# A minibinder against a bacterial DUF4433 domain-containing protein

The binder covered a surface near the C-terminal end of a bacterial DUF4433 domain-containing protein, made up of a helix, a short strand and the loop joining them. The target sequence shown may be just one domain of the protein, and the binder was a 76-residue minibinder.

Target: MATVIRPSRNLTNSDGDAITAAGHAHPRSIMLYMLAKGNSPKITYRGGQGPIVHLECDLMATVAWAEQQPLRWAFTLSNASSAYFEDRADLAKLDEIDWDAVQTSKWSAYFGAVPGTSDRKQAEFLVEKRFPWQLVERIGVHGAATATTVAQILPTGGHRPPVQIMPSWYYA

Starting binder: NKFSFGSEESEKNFKKALSKFAKEAESAGSELTIYPFRSENGLAFLVKYKDKDGKDVYYLLYLDKNKKLVIKELKN

This is the structural model for those sequences.
Amino acid sequence: MATVIRPSRNLTNSDGDAITAAGHAHPRSIMLYMLAKGNSPKITYRGGQGPIVHLECDLMATVAWAEQQPLRWAFTLSNASSAYFEDRADLAKLDEIDWDAVQTSKWSAYFGAVPGTSDRKQAEFLVEKRFPWQLVERIGVHGAATATTVAQILPTGGHRPPVQIMPSWYYA
Amino acid sequence: NKFSFGSEESEKNFKKALSKFAKEAESAGSELTIYPFRSENGLAFLVKYKDKDGKDVYYLLYLDKNKKLVIKELKN
């Protein structure tokens, strides 16, 4: 699972869930596409996809951590803003996620995707309040400019995950 | 606790080096990985990618005692 956390707080769950940290199952999210295009009227950010950083975390480790706090967690089967979205708080039900939809870069009807693909691609993981830095295993970035910025932000002590330039985690 | 390159010149040289390495990695079908670690003069960075022959290439990037960026290839 990949989690997207920006250097600023410009991206939140549109559902108005002010106490929730959210993660995506695939780094090429629909939100990242909208940021890359820069033409959404609902988004004031105009910096493109380049400054966006992906924080990669293991789902099982994140759930175990949340339960030890304790903090509530769930995953959704579709966009949490959908009028009838479903969620689960049981890892035994992970196969209910449409993993083909999650992974595709071709979710629109223009590419022949079946109806509902874009909604199911937006399945997400939700955890109450915060996400722990210690669970970040890898920081994925688009290119050298963002990698340089990340190098300046990394803590001088404690947990320091590797930074990887991953063009495949971004739209071409 | 923010790492500093000590100058705009060092930051620009760091970015330029990473850009060069990333282009070489991309040409070889590999990805560039940066491993930060603590050294006596602050953070240092081990950079790794594969060349077109699949051979690992390593560079060490760090600030010397005068806060000047050093870029050193590590040979096997």
């Amino acid at each position: 699972m990949a989690t997207v956390i920006r250097p600023s707080r410009n991206l939140t769950n549109s559902d108005g869930d002010a106490i929730t940290a959210a993660g995506h199952a695939h780094p090429r999210s629909i939100m990242l596409y909208m940021l890359a295009k820069g033409n959404s009227p609902k988004i004031t950010y105009r910096g493109g996809q380049g400054p966006i950083v992906h924080l990669e975390c293991d789902l099982m480790a994140t759930v175990a951590w949340a339960e030890q706090q304790p903090l509530r967690w769930a995953f959704t089967l579709s966009n949490a803003s959908s009028a009838y979205f479903e969620d689960r708080a049981d890892l035994a039900k992970l196969d209910e996620i449409d993993w083909d939809a999650v992974q595709t870069s071709k979710w629109s009807a223009y590419f022949g995707a079946v109806p509902g693909t874009s909604d199911r691609k937006q399945a997400e993981f939700l955890v109450e309040k915060r996400f722990p830095w210690q669970l970040v295993e890898r920081i994925g970035v688009h290119g050298a400019a963002t990698a340089t910025t990340v190098a300046q932000i990394l803590p001088t002590g404690g947990h320091r995950p590797p930074v990887q330039i991953m063009p495949s985690w971004y739209y071409a | 606790n923010k790492f500093s390159f000590g100058s705009e010149e060092s930051e620009k040289n760091f970015k330029k080096a990473l850009s060069k390495f990333a282009k070489e990695a991309e040409s070889a079908g590999s990805e560039l990985t940066i491993y930060p670690f603590r050294s006596e003069n602050g953070l240092a960075f081990l950079v790794k990618y594969k060349d077109k022959d699949g051979k690992d290439v390593y560079y060490l990037l760090y600030l010397d005692k005068n806060k000047k960026l050093v870029i050193k290839e590590l040979k096997n």

In the starting model, binder residues F5, E11, F14, K15 and L18 faced the target helix from A144 to Q152. Binder L32 and I34 formed backbone hydrogen bonds with target I165 and V163, pairing the two chains as in a β-sheet. Between these regions, binder P36 lay against target L154 and R160.

All structures and binding effects here were computed, and it would take experiments to confirm them.

## 1. F5Y/R38M

Introducing F5Y/R38M gave a large decline in predicted binding. Binder F5, in the N-terminal loop, had rested against target T148 and Q152, while R38, on the first strand, had only grazed T156 and R160. The swaps added a hydroxyl to the ring and removed a positive charge. The variant could not be placed reliably on the target, so neither effect could be traced, and the starting design was kept.

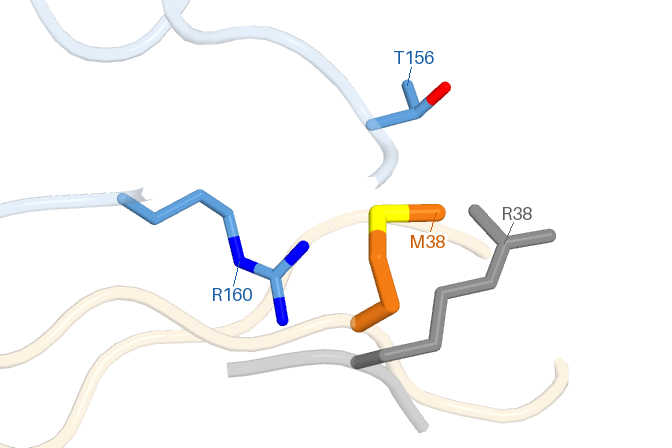
R38M near target T156 and R160, with the variant overlaid on the earlier pose, the old side chain in gray, the new one in orange and target residues in blue. Here and below, any dashes link polar atoms that lie close in one sampled model; a bond that most other predictions lack is treated as absent in the text.

## 2. A22R/L43M

The prediction for A22R/L43M was that binding went sharply down. Binder A22, on the first helix, had been just within reach of target I165, and L43, on the second strand, had leaned on R160. A long, charged arginine may have been hard to fit beside the nonpolar I165. The position of the binder became uncertain, however, and the methionine could also have been responsible. Both swaps were dropped.

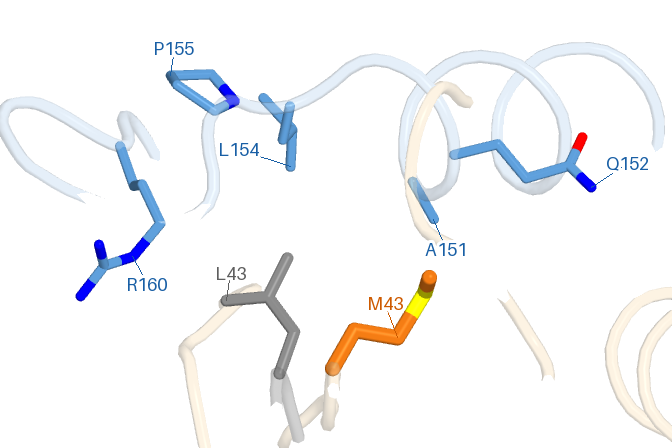
L43M overlaid on the earlier pose, with target A151, Q152, L154, P155 and R160.

## 3. E11L/F14D

When E11L/F14D was modeled, the complex was strongly destabilized. On the binder's first helix, E11 had hydrogen-bonded to target Q152, and F14 had covered T148 and A151. Leucine cannot make that side-chain bond, and aspartate put a charge where a ring had met small, uncharged residues. Either might explain why no dependable binding mode emerged. The starting design remained the best design so far.

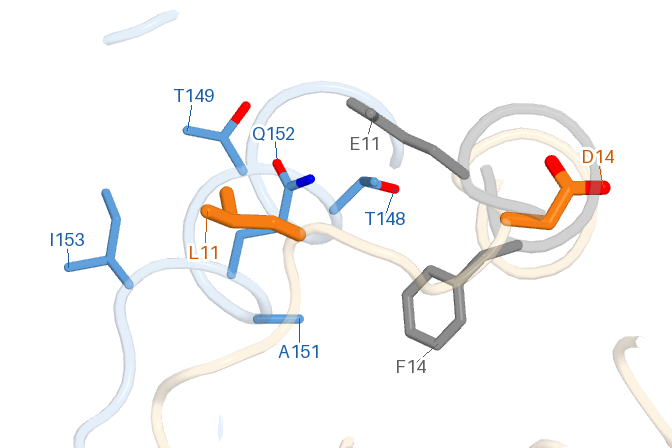
E11L/F14D overlaid on the earlier pose, with target T148, T149, A151, Q152 and I153.

## 4. F14Y/Y35F

Introducing F14Y/Y35F brought a steep drop in expected binding. One hydroxyl was added to binder F14, next to target T148 and A151, and another was removed from Y35, which had lain against target P162. Both rings were retained, yet the model no longer settled on a clear pose. The earlier contacts did not explain so large an effect, and the pair was discarded.

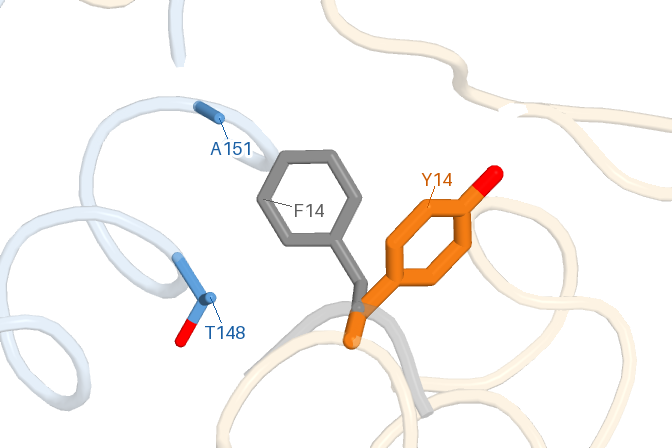
F14Y beside target T148 and A151.

## 5. K15E/F45M

For K15E/F45M, predicted binding was up. Binder K15 had contacted target A145 and T148, whereas E15 sat against A144 and A145. On the second strand, M45 only brushed target A151, which F45 had met more fully.

The surrounding interface also shifted. Binder A22 and I34 gained contact with target I165, and P36 with A151, while F14 drew back from T148 and A151 and L32 lost its packing against I165. A slimmer residue at 45 may have let the binder reseat, and glutamate generally suits the positive N-terminal end of a helix, where A144 and A145 lay. Neither swap could be credited alone. Both were carried forward in the new best design so far.

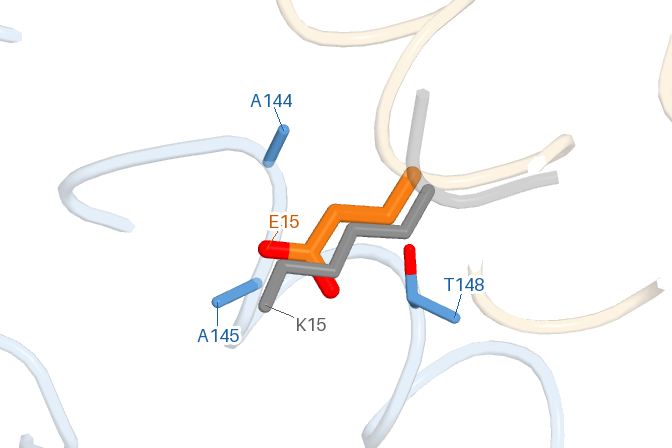
K15E beside target A144, A145 and T148.

## 6. E15A/Y35I

When E15A/Y35I was modeled, the complex lost much of its stability. Alanine shortened the binder side chain that had reached target A144 and A145, and isoleucine replaced the flat ring against target P162. Aromatic rings often stack well on proline, so the variant may have weakened both sides of the interface. It gave no trustworthy pose to check this against, and K15E/F45M remained the best design so far.

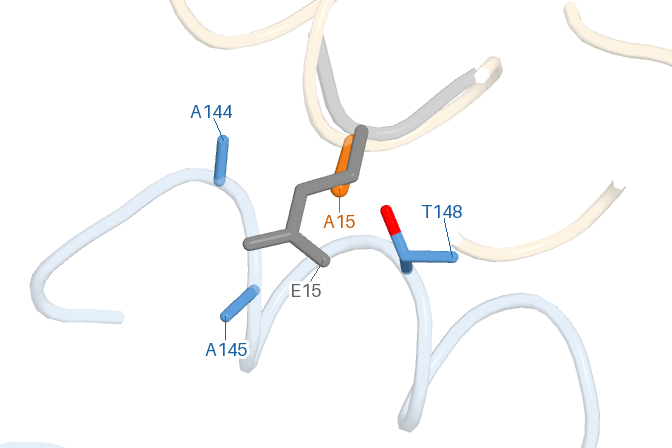
E15A beside target A144, A145 and T148.

## 7. A22L/L32K

Introducing A22L/L32K led to a large fall in computed binding. Both binder positions met target I165, A22 through packing and L32 through a backbone hydrogen bond. Leucine added bulk at 22, and lysine brought a charge near the same nonpolar residue. As with A22R, crowding was a plausible cause, but the docking was too uncertain to show it. Neither swap was kept.

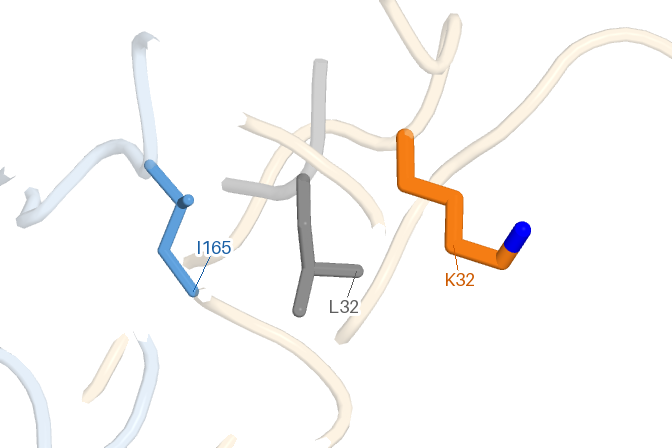
L32K overlaid on the earlier pose, next to target I165.

## 8. L32Y/L43K

The call for L32Y/L43K was that predicted binding was far down. Binder L32 had paired with the backbone of target I165, and L43 by now rested against A151. A larger ring at the strand pairing or a charge beside that alanine could each have disturbed the fit. The model offered no firm placement, and the variant was set aside.

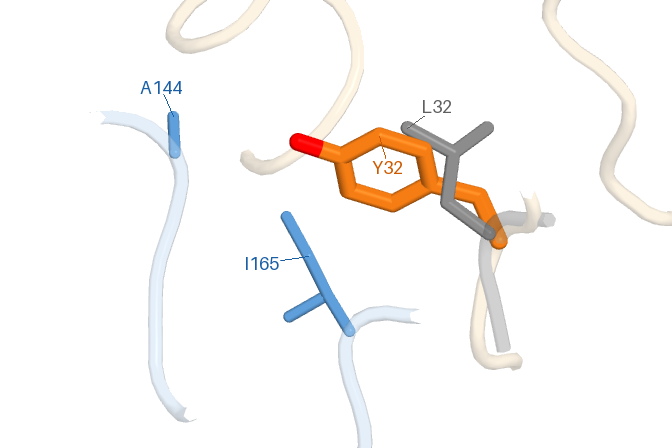
L32Y beside target A144 and I165.

## 9. E15A/T33I

When E15A/T33I was modeled, the complex was greatly weakened, and no reliable arrangement of the chains was found. Binder E15 was again cut back from target A144 and A145. T33 had hydrogen-bonded to target Q164, and isoleucine kept its branched shape but lacked the hydroxyl. The recurrence of E15A cast suspicion on that swap, although its partner each time also altered an interface residue. The best design so far was unchanged.

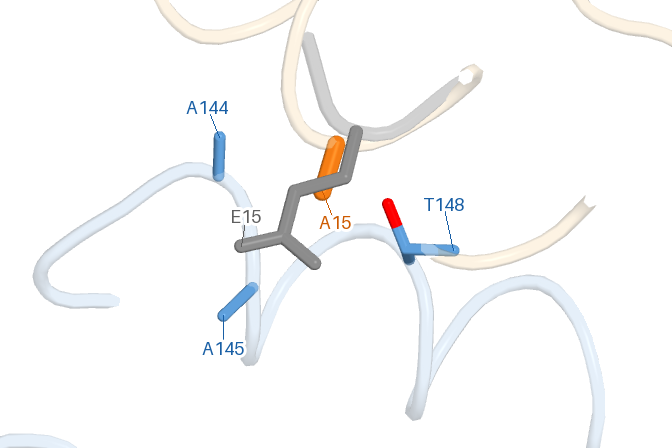
E15A with target A144, A145 and T148.

## 10. E31I/L32M

Introducing E31I/L32M produced a marked decline in predicted binding. In the loop before the binder's first strand, E31 had lain across target Q164 and M166, next to the backbone bond from L32 to I165. Isoleucine removed a polar group and methionine changed the shape of its neighbor, possibly unsettling the entry into the strand. The pose was left unresolved, and the pair was dropped.

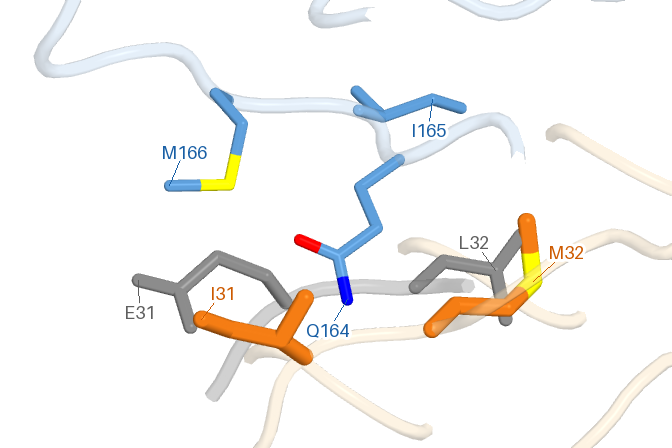
E31I/L32M beside target Q164, I165 and M166.

## 11. E11N/E31Y

For E11N/E31Y, predicted binding was about flat. Binder N11 kept the contact with target T148 and the hydrogen bond to Q152 that E11 had made. Y31 still met Q164 and M166, and also reached P167 and hydrogen-bonded to S168. Binder R38 gained hydrogen bonding to target Q152, including its backbone. These additions brought no clear benefit, for reasons the contacts did not reveal, so K15E/F45M stayed in place.

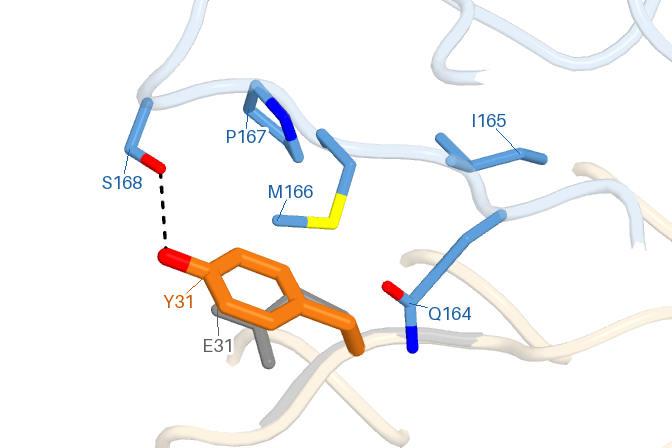
E31Y beside target Q164, I165, M166, P167 and S168.

## 12. L18K/L32I

When L18K/L32I was modeled, the complex was severely destabilized and its geometry became uncertain. Binder L18 had only lightly touched target A144, A147 and T148, but these residues offered no countercharge for a lysine. Isoleucine at 32 stayed hydrophobic while moving the branch nearer the backbone that bonded to target I165. Leucine's shape may have mattered there, though no replacement at 32 had been tested alone. The variant was not kept.

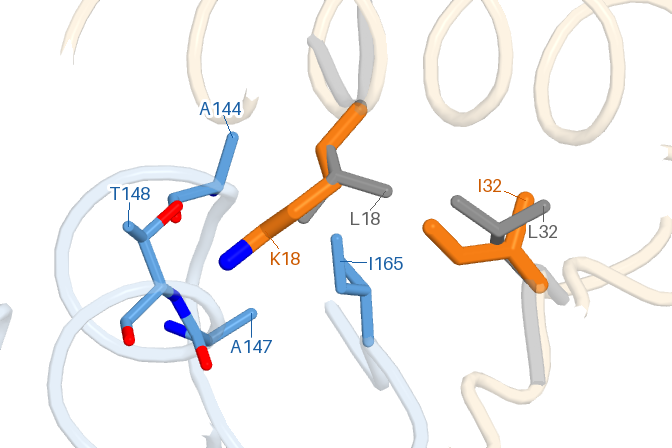
L18K/L32I overlaid on the earlier pose, with target A144, A147, T148 and I165.

## 13. F14L/E15N

Introducing F14L/E15N caused a large decline in expected binding. Binder L14 met target T148 more fully than F14 had, and N15 traded the glutamate's contacts with A144 and A145 for a hydrogen bond to T148. Elsewhere, binder L32 regained contact with target I165, but F5 lost Q152 and P36 lost L154. Together with the E15A variants, this suggested that position 15 benefited from a longer reach, although F14L may have contributed. Both swaps were discarded.

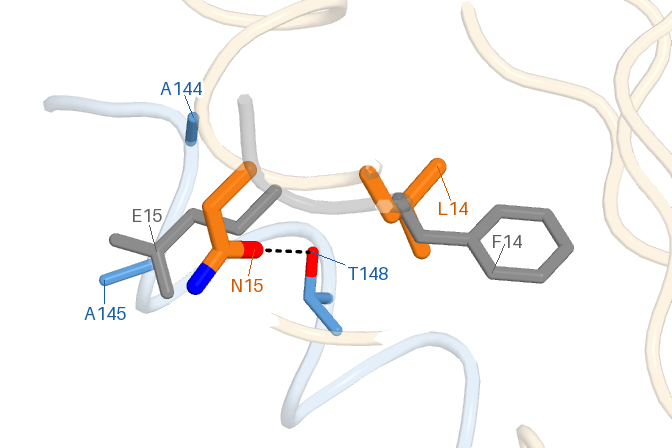
F14L/E15N beside target A144, A145 and T148.

## 14. E11K/E31N

The prediction for E11K/E31N was that binding went up. Binder K11 gave up the hydrogen bond to target Q152 and only skimmed T148, T149 and Q152. N31 kept the contacts with Q164 and M166 and added a hydrogen bond to the backbone of I165, a role that suits asparagine's short amide.

The binder's N-terminus also engaged. N1 and F3 formed backbone hydrogen bonds with target T156 and Q152, respectively, and F3 settled against L154, while L43 lost contact with A151. The added backbone bonding may have outweighed the losses, but the swaps could not be separated. Both were carried forward.

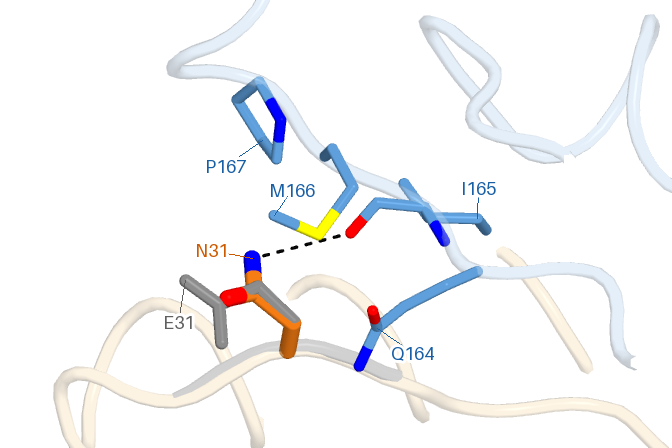
E31N beside target Q164, I165, M166 and P167.

## 15. F5M/P36Q

When F5M/P36Q was modeled, the complex was far less stable. Binder F5 had rested against target T148 and Q152, and P36 against A151 and L154. The binder adopted a different pose, in which neither M5 nor Q36 held a consistent contact. Replacing two rigid, nonpolar rings with flexible side chains may have removed shapes that located it on the target. The variant was dropped.

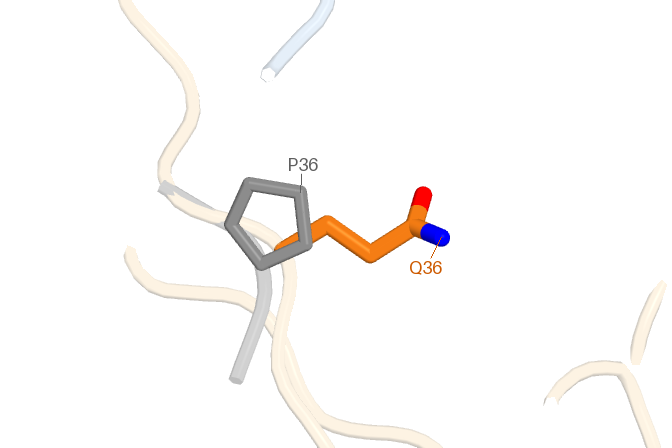
P36Q with the old binder overlaid on the new pose, where no target residue was close enough to draw.

## What the target wanted from a binder

The best design overall was variant 14, which carried E11K/K15E/E31N/F45M. Its predicted binding was far better than that of the starting design, and its interface was modeled with confidence.

Final binder: NKFSFGSEESKKNFEKALSKFAKEAESAGSNLTIYPFRSENGLAMLVKYKDKDGKDVYYLLYLDKNKKLVIKELKN

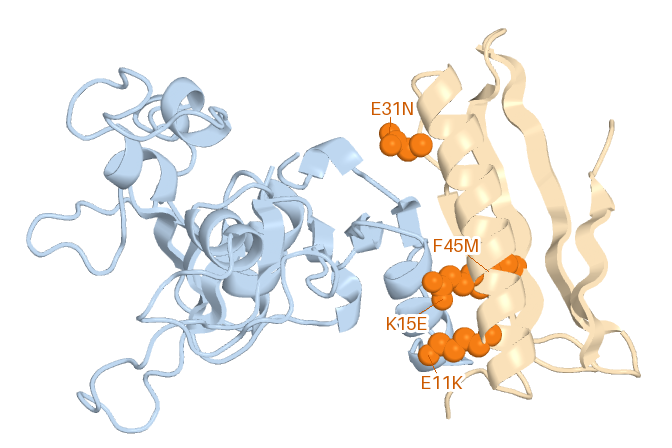
The whole final complex, with the target in pale blue, the binder in pale orange and the side chains that differ from the start as orange spheres.

The predictions favored a binder that paired with the target's backbone, through L32 and I34 at target I165 and V163, and through N1 and F3 at T156 and Q152. Small polar side chains supported the strand pairing, with binder N31 bonding to the I165 backbone and T33 to Q164.

Along the target helix and loop, the favored binder residues were glutamate at 15 against A144, A145 and T148, phenylalanine at 5 against T148 and Q152, phenylalanine at 3 against L154, T156 and R160, and proline at 36 against A151 and L154. Tyrosine at 35 covered target P162, and a small alanine at 22 fitted against I165. Binder positions 11 and 31 tolerated more than one kind of side chain.

The predictions argued against shortening binder E15, enlarging A22, replacing L32, F5, F14, Y35, P36 or L43, and putting charges beside the target's small nonpolar residues at binder positions 14 and 18. Because every variant combined two swaps, these preferences were inferences rather than isolated effects.